Scientist: Our target is a pentapeptide repeat-containing protein from Polyangium, or possibly one domain of it: MPERSDPDDVGLTLDPARIDDSPSRIQVKGMRFSHFPVGNETLVGARFEDCRFLKMKFSAANMNNVELLGCTIVETAMNFVALGLATIRRSTFTRCNLVEVGFHRATVEDTRFESTQMTLGRFVNSTFREVDGRGCWMNRALFREATFEDCDFRGVDLRDGRFEGATFVRCDLRGAKISPKPGSQPRWRFEECQSDGPLPPAVGDP

The starting minibinder is: MSKIKRITTDSIELVFPNGSIYTITQTVTVYEDGTSTSTESLTVKPGKDARPDDKLTKTEIKNLELMSKLLDVHHKNLD

Predicted complex (target, then binder):
């Protein structure tokens, strides 16, 4: 059943089950792409391995179930992109626009986001492991039930987010700006994280 | 009589659960005089579970068109 009870999850009403309608997937290896407008196209289930993307325009593309493996993405517009159930590994995003990106149930590992905007991003039920996100903008984002493990988030902007059930384990949060959206009840957990000042205790700690 | 400067061949696959693979292959030949030629082919390797009456969906037809466009962009970026 889709998760439909969160009023702040208004930018993405994706039903991940519907992304399985296609019986096939595009597989691309070792290619370079630049300046190609892909907005409003569907790339559901596509697999890009060892590819480079420069100044691409993916705005509003449907990239649910996409696999990005060893990819380099530079100065690329990905605002409003759907990346539900996506797998991103060993990849780099540099100076990219991911405003209002949807990462519902996505897995992101061993990946770097550099000078990249993820404002209003939706990370519901996502998992980020060994991610370098230093100095990125993740403000006003929805982190309901998101998990961040072993991530370098020094200097990250996490202000005004929704953090219901979010978990940060062994993350470096020195210099990060963290605050919940006014009126929300974050129920967040920080375990073994580094920070410049006190972090809220885990729910249920003495 | 122009000499060949570069030949580049690249492919993108569309892979089906039944094991079938549709492959678009482009070969671009660039000559020393700055001209170029290209060829494009579509091949199908039927999967062991493929049926004679299997049909491509509208989405799969669009995927084949997108694969060709991606190859065009890729080859233009090899200069």
């Amino acid at each position: 059943m889709p998760e439909r009870s969160d009023p702040d999850d208004v930018g993405l009403t994706l039903d991940p089950a519907r992304i399985d309608d296609s019986p096939s997937r595009i597989q691309v290896k070792g290619m370079r792409f630049s300046h190609f407008p892909v907005g409003n196209e569907t790339l559901v289930g596509a697999r890009f391995e060892d590819c480079r993307f420069l100044k691409m325009k993916f705005s509003a593309a449907n990239m649910n179930n996409v696999e990005l493996l060893g990819c380099t993405i530079v100065e690329t517009a990905m605002n409003f992109v759907a990346l539900g159930l996506a797998t991103i590994r060993r990849s780099t995003f540099t100076r990219c626009n991911l405003v209002e990106v949807g990462f519902h149930r996505a897995t992101v590992e061993d990946t770097r986001f550099e000078s990249t905007q993820m404002t209003l991003g939706r990370f519901v039920n996502s998992t980020f492991r060994e991610v370098d996100g230093r100095g990125c903008w993740m403000n006003r984002a929805l982190f309901r039930e998101a998990t961040f493990e072993d991530c370098d988030f020094r200097g990250v902007d996490l202000r005004d987010g929704r953090f219901e059930g979010a978990t940060f384990v062994r993350c470096d949060l020195r210099g990060a700006k963290i605050s919940p959206k006014p009126g929300s009840q974050p129920r967040w957990r920080f375990e073994e994280c580094q920070s410049d000042g006190p972090l809220p205790p885990a729910v249920g700690d003495p | 009589m122009s000499k060949i400067k570069r030949i580049t061949t690249d492919s993108i696959e569309l892979v089906f659960p039944n094991g079938s693979i549709y492959t678009i292959t482009q070969t671009v030949t660039v000559y020393e005089d700055g001209t170029s030629t290209s060829t494009e082919s579509l091949t199908v390797k039927p999967g062991k579970d493929a049926r004679p009456d299997d049909k491509l969906t509208k989405t799969e037809i669009k995927n084949l068109e997108l694969m060709s466009k991606l190859l065009d962009v890729h080859h233009k970026n090899l200069d």

How does it sit?

Colleague: Its first strand pairs with the target's Arg25 and Gln27, while its helix covers the target's hydrophobic Ile26, Met31, Phe33, Phe36 and Leu43. The structures are computed, and each effect comes from scoring a predicted interface, not from measurement. Each round is compared with the parent, the best design so far.

Scientist: Consider L70I. The helix's Leu70 rests against the target's Phe33 and Phe36. Does the swap raise, lower or preserve binding?

Colleague: It lowers predicted binding. Isoleucine touches both rings, but the binder's Val73 loses target Phe33. Branching nearer the backbone may disturb the fit.

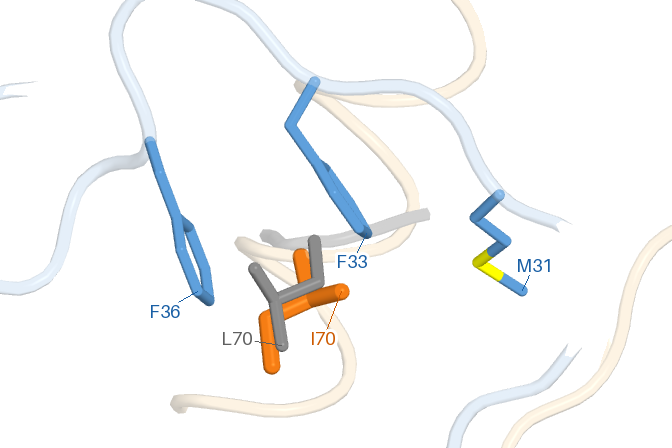
L70I near target Met31, Phe33 and Phe36, with the old side chain gray, the new one orange and target residues blue. Each close-up shows one of several predicted models, with close polar atoms joined by dashes; the discussion ignores those that don't recur across predictions.

Scientist: The strand's Glu13 pairs backbones with target Gln27. Is the binder improved by E13M?

Colleague: It appears not; the prediction hardly changes. Methionine keeps that hydrogen bond, which needs no particular side chain.

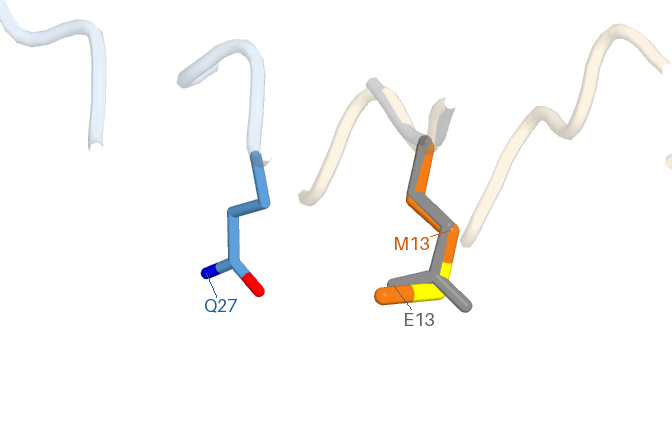
E13M beside target Gln27.

Scientist: Our strand's Ser11 only grazes target Met31. Would S11E give us a better hit?

Colleague: No, it's predicted to be a lateral change. Glutamate is just as peripheral, so its charge probably matters little.

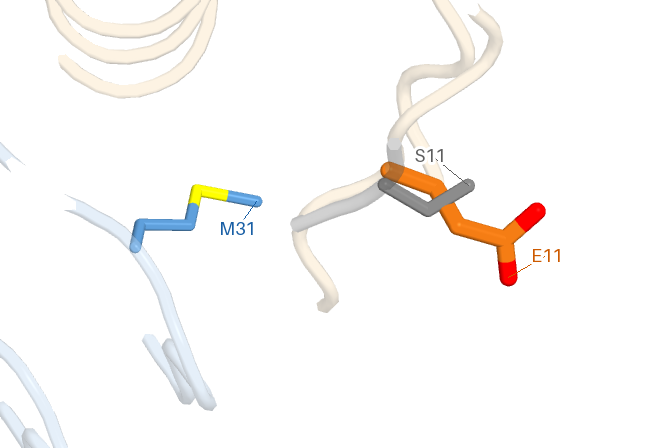
S11E beside target Met31.

Scientist: Consider L14F. The strand's Leu14 lies against target Ser24, Arg25 and Ile26. Which way does binding go?

Colleague: Down, in the prediction. Phenylalanine touches the same residues, so contacts alone don't explain it. The rigid ring may fit less comfortably.

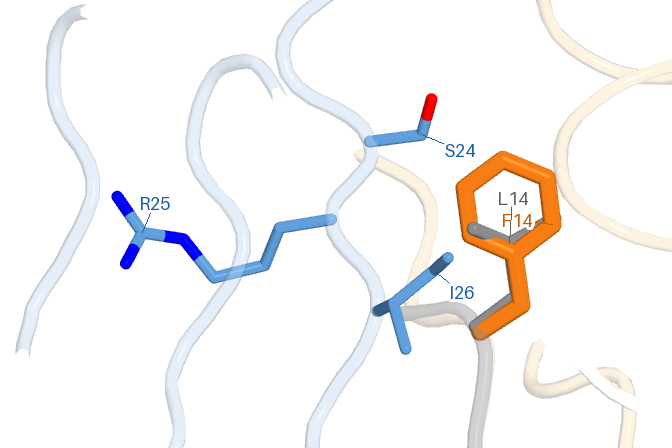
L14F with target Ser24, Arg25 and Ile26.

Scientist: Our strand's Phe16 contacts target Ser24. Does F16Y improve the binder?

Colleague: It appears not; predicted binding worsens. The variant can't be placed reliably, so I can only guess that the added hydroxyl is poorly accommodated.

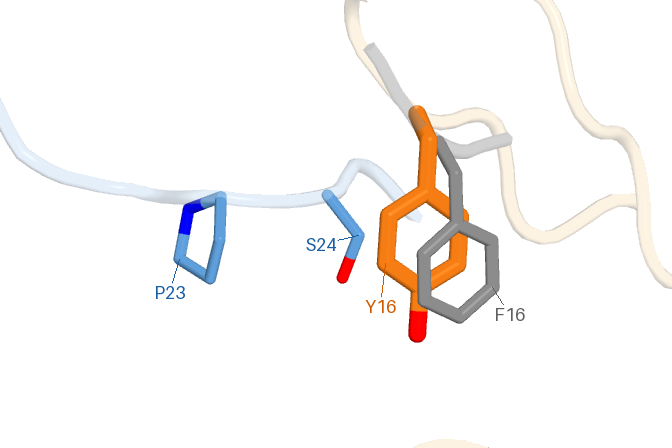
F16Y near target Pro23 and Ser24.

Scientist: The helix's Asn63 touches target Ile26. Would N63Y improve on the parent?

Colleague: No, it's computed as a sideways move. Tyrosine keeps Ile26 and hydrogen-bonds to the target's Val44 backbone, while our Glu60 gains a bond to target Ser22. Extra contacts don't guarantee a gain.

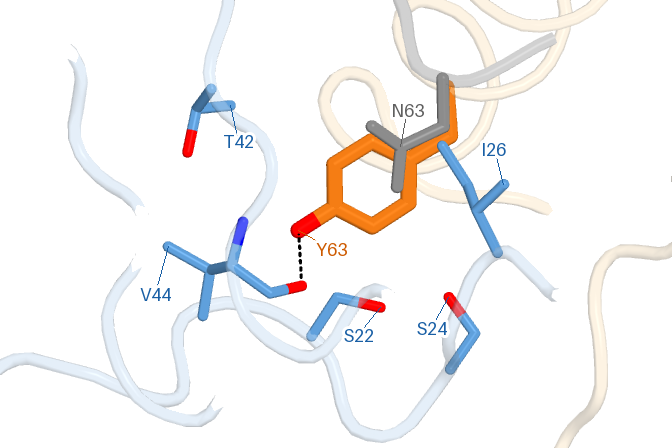
N63Y with target Ser22, Ser24, Ile26, Thr42 and Val44.

Scientist: Consider M67W. The helix's Met67 also leans on target Ile26. Does binding rise, fall or hold?

Colleague: It's predicted to fall sharply, and no trustworthy pose emerges. Tryptophan may be too bulky for a space that flexible methionine can fill.

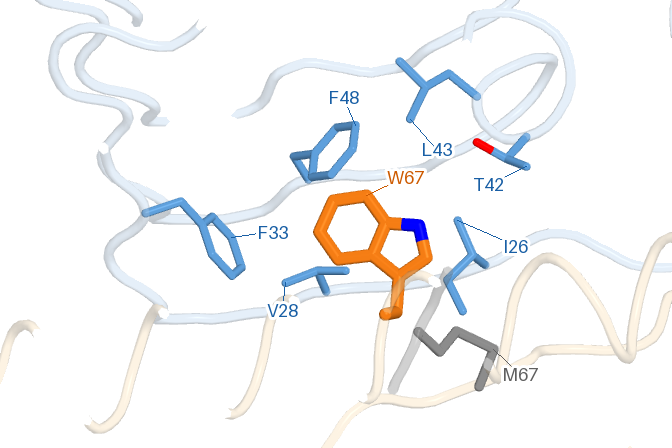
M67W amid target Ile26, Val28, Phe33, Thr42, Leu43 and Phe48.

Scientist: The helix's Leu66 meets target Phe36 and Leu43. Is the design improved by L66V?

Colleague: Apparently not; modelled binding stays about level. Valine trades those partners for target Ile26, so one hydrophobic contact may substitute for another.

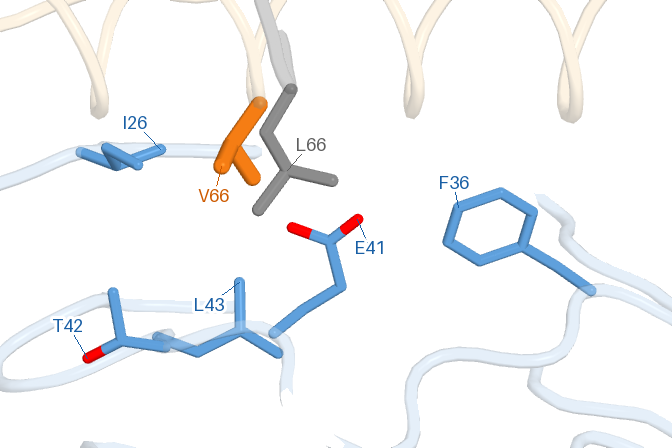
L66V with target Ile26, Phe36, Glu41, Thr42 and Leu43.

Scientist: At the helix's end, Leu78 just brushes target Arg32. Would L78Y make a better hit?

Colleague: No, a predicted draw. Aromatic rings can stack against arginine, but this one stays at the fringe.

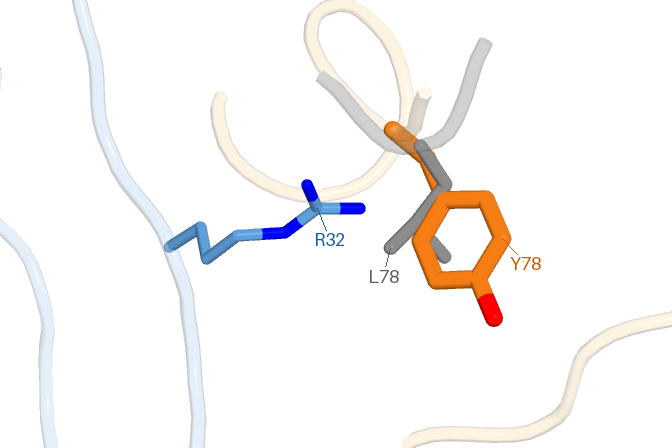
L78Y beside target Arg32.

Scientist: Consider V73Y. The helix's Val73 touches target Phe33 and Phe36. What happens to binding?

Colleague: It's preserved in the prediction. Tyrosine keeps Phe36 and exchanges Phe33 for target Pro37, while our Asn77 stops nestling against target Ser34. Gains and losses may cancel.

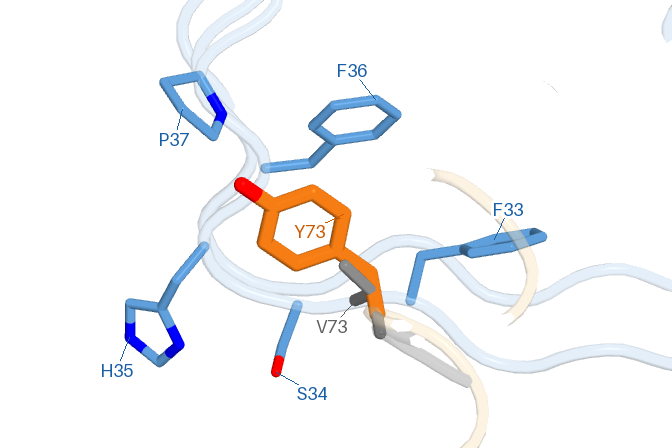
V73Y with target Phe33, Ser34, His35, Phe36 and Pro37.

Scientist: Pro17, in the loop after our strand, rests on target Pro23. Is the binder improved by P17K?

Colleague: It appears so; predicted binding strengthens. Lysine hydrogen-bonds to the backbones of target Asp21 and Ser22, and its own backbone bonds to Pro23, which our Phe16 now touches too. Proline lacks an amide hydrogen, so replacing it probably extends the strand pairing. This becomes the parent.

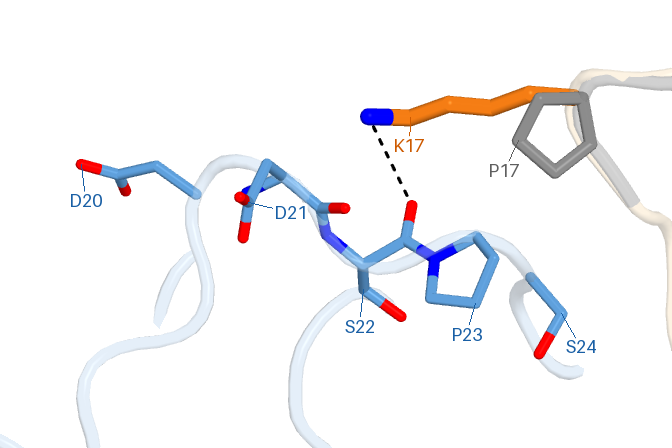
P17K with target Asp20, Asp21, Ser22, Pro23 and Ser24.

Scientist: In this parent, the helix's Asn77 touches target Arg32 and hydrogen-bonds to Ser34. Would adding N77S improve our hit?

Colleague: Yes, a predicted improvement, and it carries forward. Serine keeps those contacts and adds the target's Phe33 and a bond to the Ser34 backbone, although our Lys69 loses a salt bridge with target Glu41. A shorter polar side chain may seat more snugly.

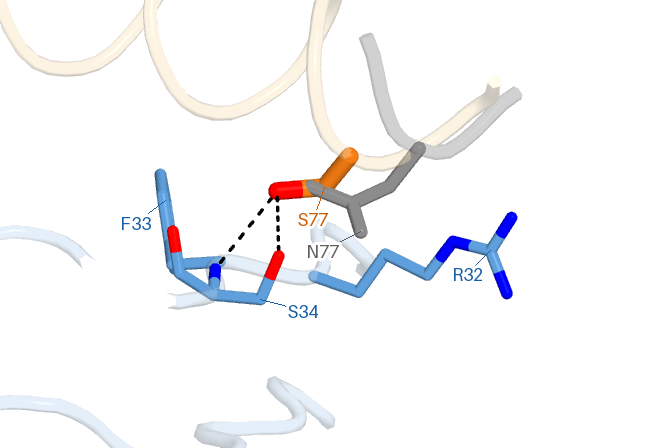
N77S with target Arg32, Phe33 and Ser34.

Scientist: Consider V73A, where our valine still touches target Phe33 and Phe36. Is binding raised, lowered or preserved?

Colleague: Preserved, as modelled. Even alanine reaches both rings. Our Ser77 shifts its hydrogen bonding from target Ser34 to the Arg32 backbone, suggesting its exact partner isn't critical.

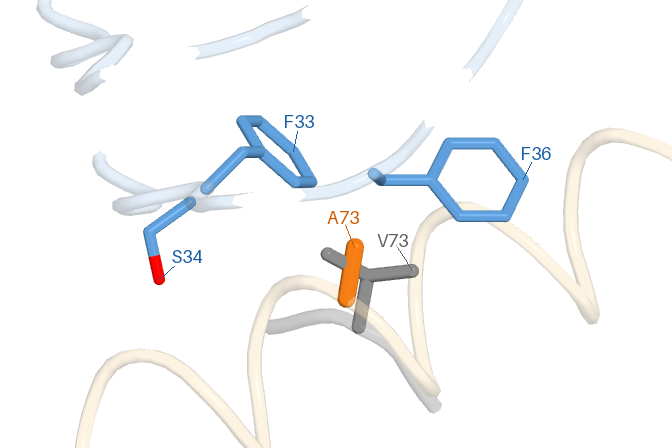
V73A with target Phe33, Ser34 and Phe36.

Scientist: Our Asn63 still touches target Ile26. Does N63K improve the binder?

Colleague: It appears so, by the prediction, making this the new parent. Lysine retains Ile26, forms a salt bridge with target Asp20, and hydrogen-bonds to Ser22 and the Ser24 backbone. Our Lys69 also regains target Glu41. Lysine's hydrocarbon stem and charged tip plausibly suit this mixed surface, whereas tyrosine offered no charge.

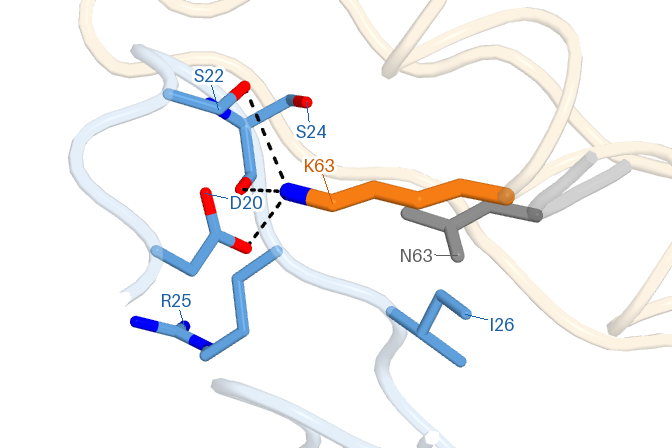
N63K with target Asp20, Ser22, Ser24, Arg25 and Ile26.

Scientist: With our Val73 against target Phe33 and Phe36, would V73I beat this parent?

Colleague: No, the predicted change is lateral. Isoleucine touches the same rings, and our Lys63 gains a bond to target Ser24. Size seems to matter little at this position.

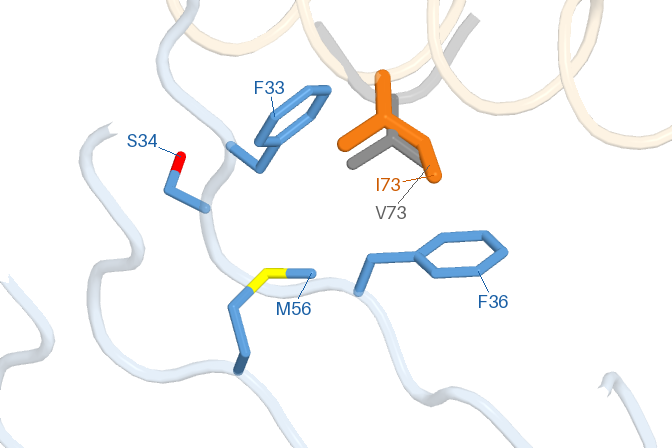
V73I with target Phe33, Ser34, Phe36 and Met56.

Scientist: Consider E13I. Our Glu13 has its backbone bond to target Gln27. Does binding move?

Colleague: Hardly, in the prediction. Isoleucine keeps the bond and leans on Gln27, while target Ser24 gains a bond from our Lys63 and loses packing with our Glu60. As with methionine, the backbone seems to do the work.

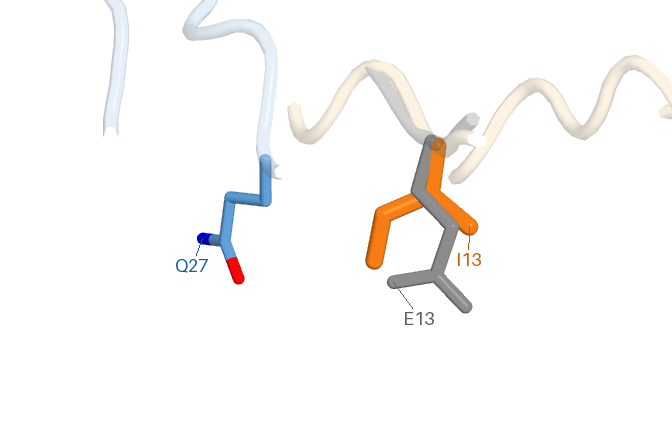
E13I beside target Gln27.

Scientist: Is the binder improved by V73P, replacing the helix's valine against target Phe33 and Phe36?

Colleague: It appears not; predicted binding worsens. Proline makes no stable contact, and our His74 loses target Met31, Arg32 and Phe33. Our Leu66 and His75 pick up target Phe36, and His75 pairs backbones with Ser34. Since tyrosine, alanine and isoleucine were tolerated, proline probably distorts the helix.

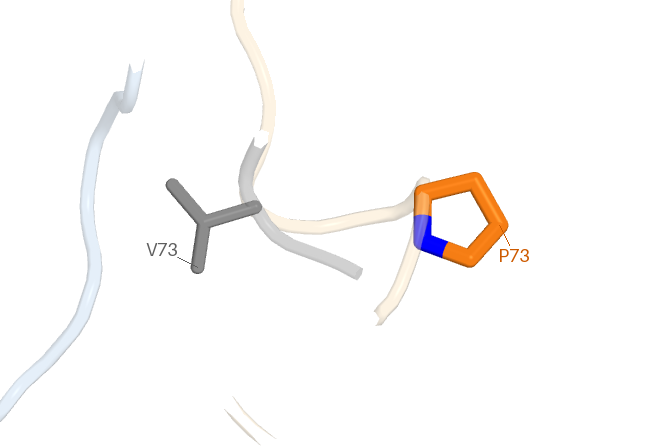
V73P with the parent laid onto the variant's pose, where no target residue is close enough to draw.

Scientist: Which design comes out best overall?

Colleague: P17K/N63K/N77S, which has a confident modelled interface and is predicted to bind far better than the start. Its sequence is: MSKIKRITTDSIELVFKNGSIYTITQTVTVYEDGTSTSTESLTVKPGKDARPDDKLTKTEIKKLELMSKLLDVHHKSLD

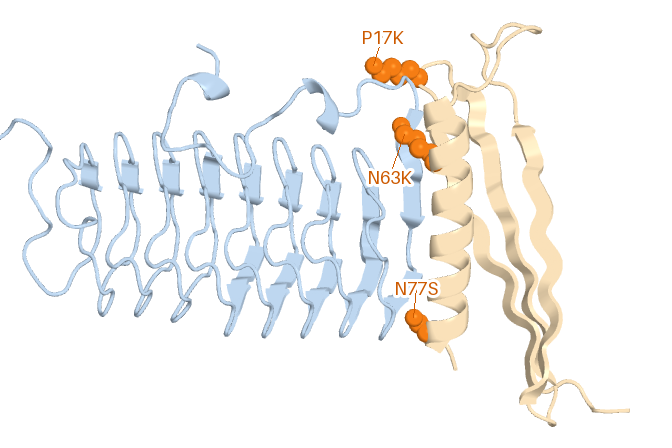
The final complex, with the target pale blue, the binder pale orange and side chains that differ from the start as orange spheres.

Scientist: So what does this target want from a binder?

Colleague: The predictions favor a strand paired with the target's Arg25 and Gln27, extended to Pro23 by a residue such as Lys17. Beside it, they favor a helix whose Met67, Leu70, Leu71 and His74 cover the target's Ile26, Met31 and Phe33. At the polar edges, they prefer the binder's long, positive Lys63 reaching target Asp20, and its small, polar Ser77 near target Arg32 and Ser34.

Binder positions 11, 13, 66, 73 and 78 look tolerant, though the swaps tried there bring no predicted gain. The modelled fit is fussier at the binder's Leu14, Phe16, Met67 and Leu70, so keep those and avoid extra bulk or altered branching. The predictions also argue against proline at 17, where the backbone can bond to the target, and at 73, within the helix.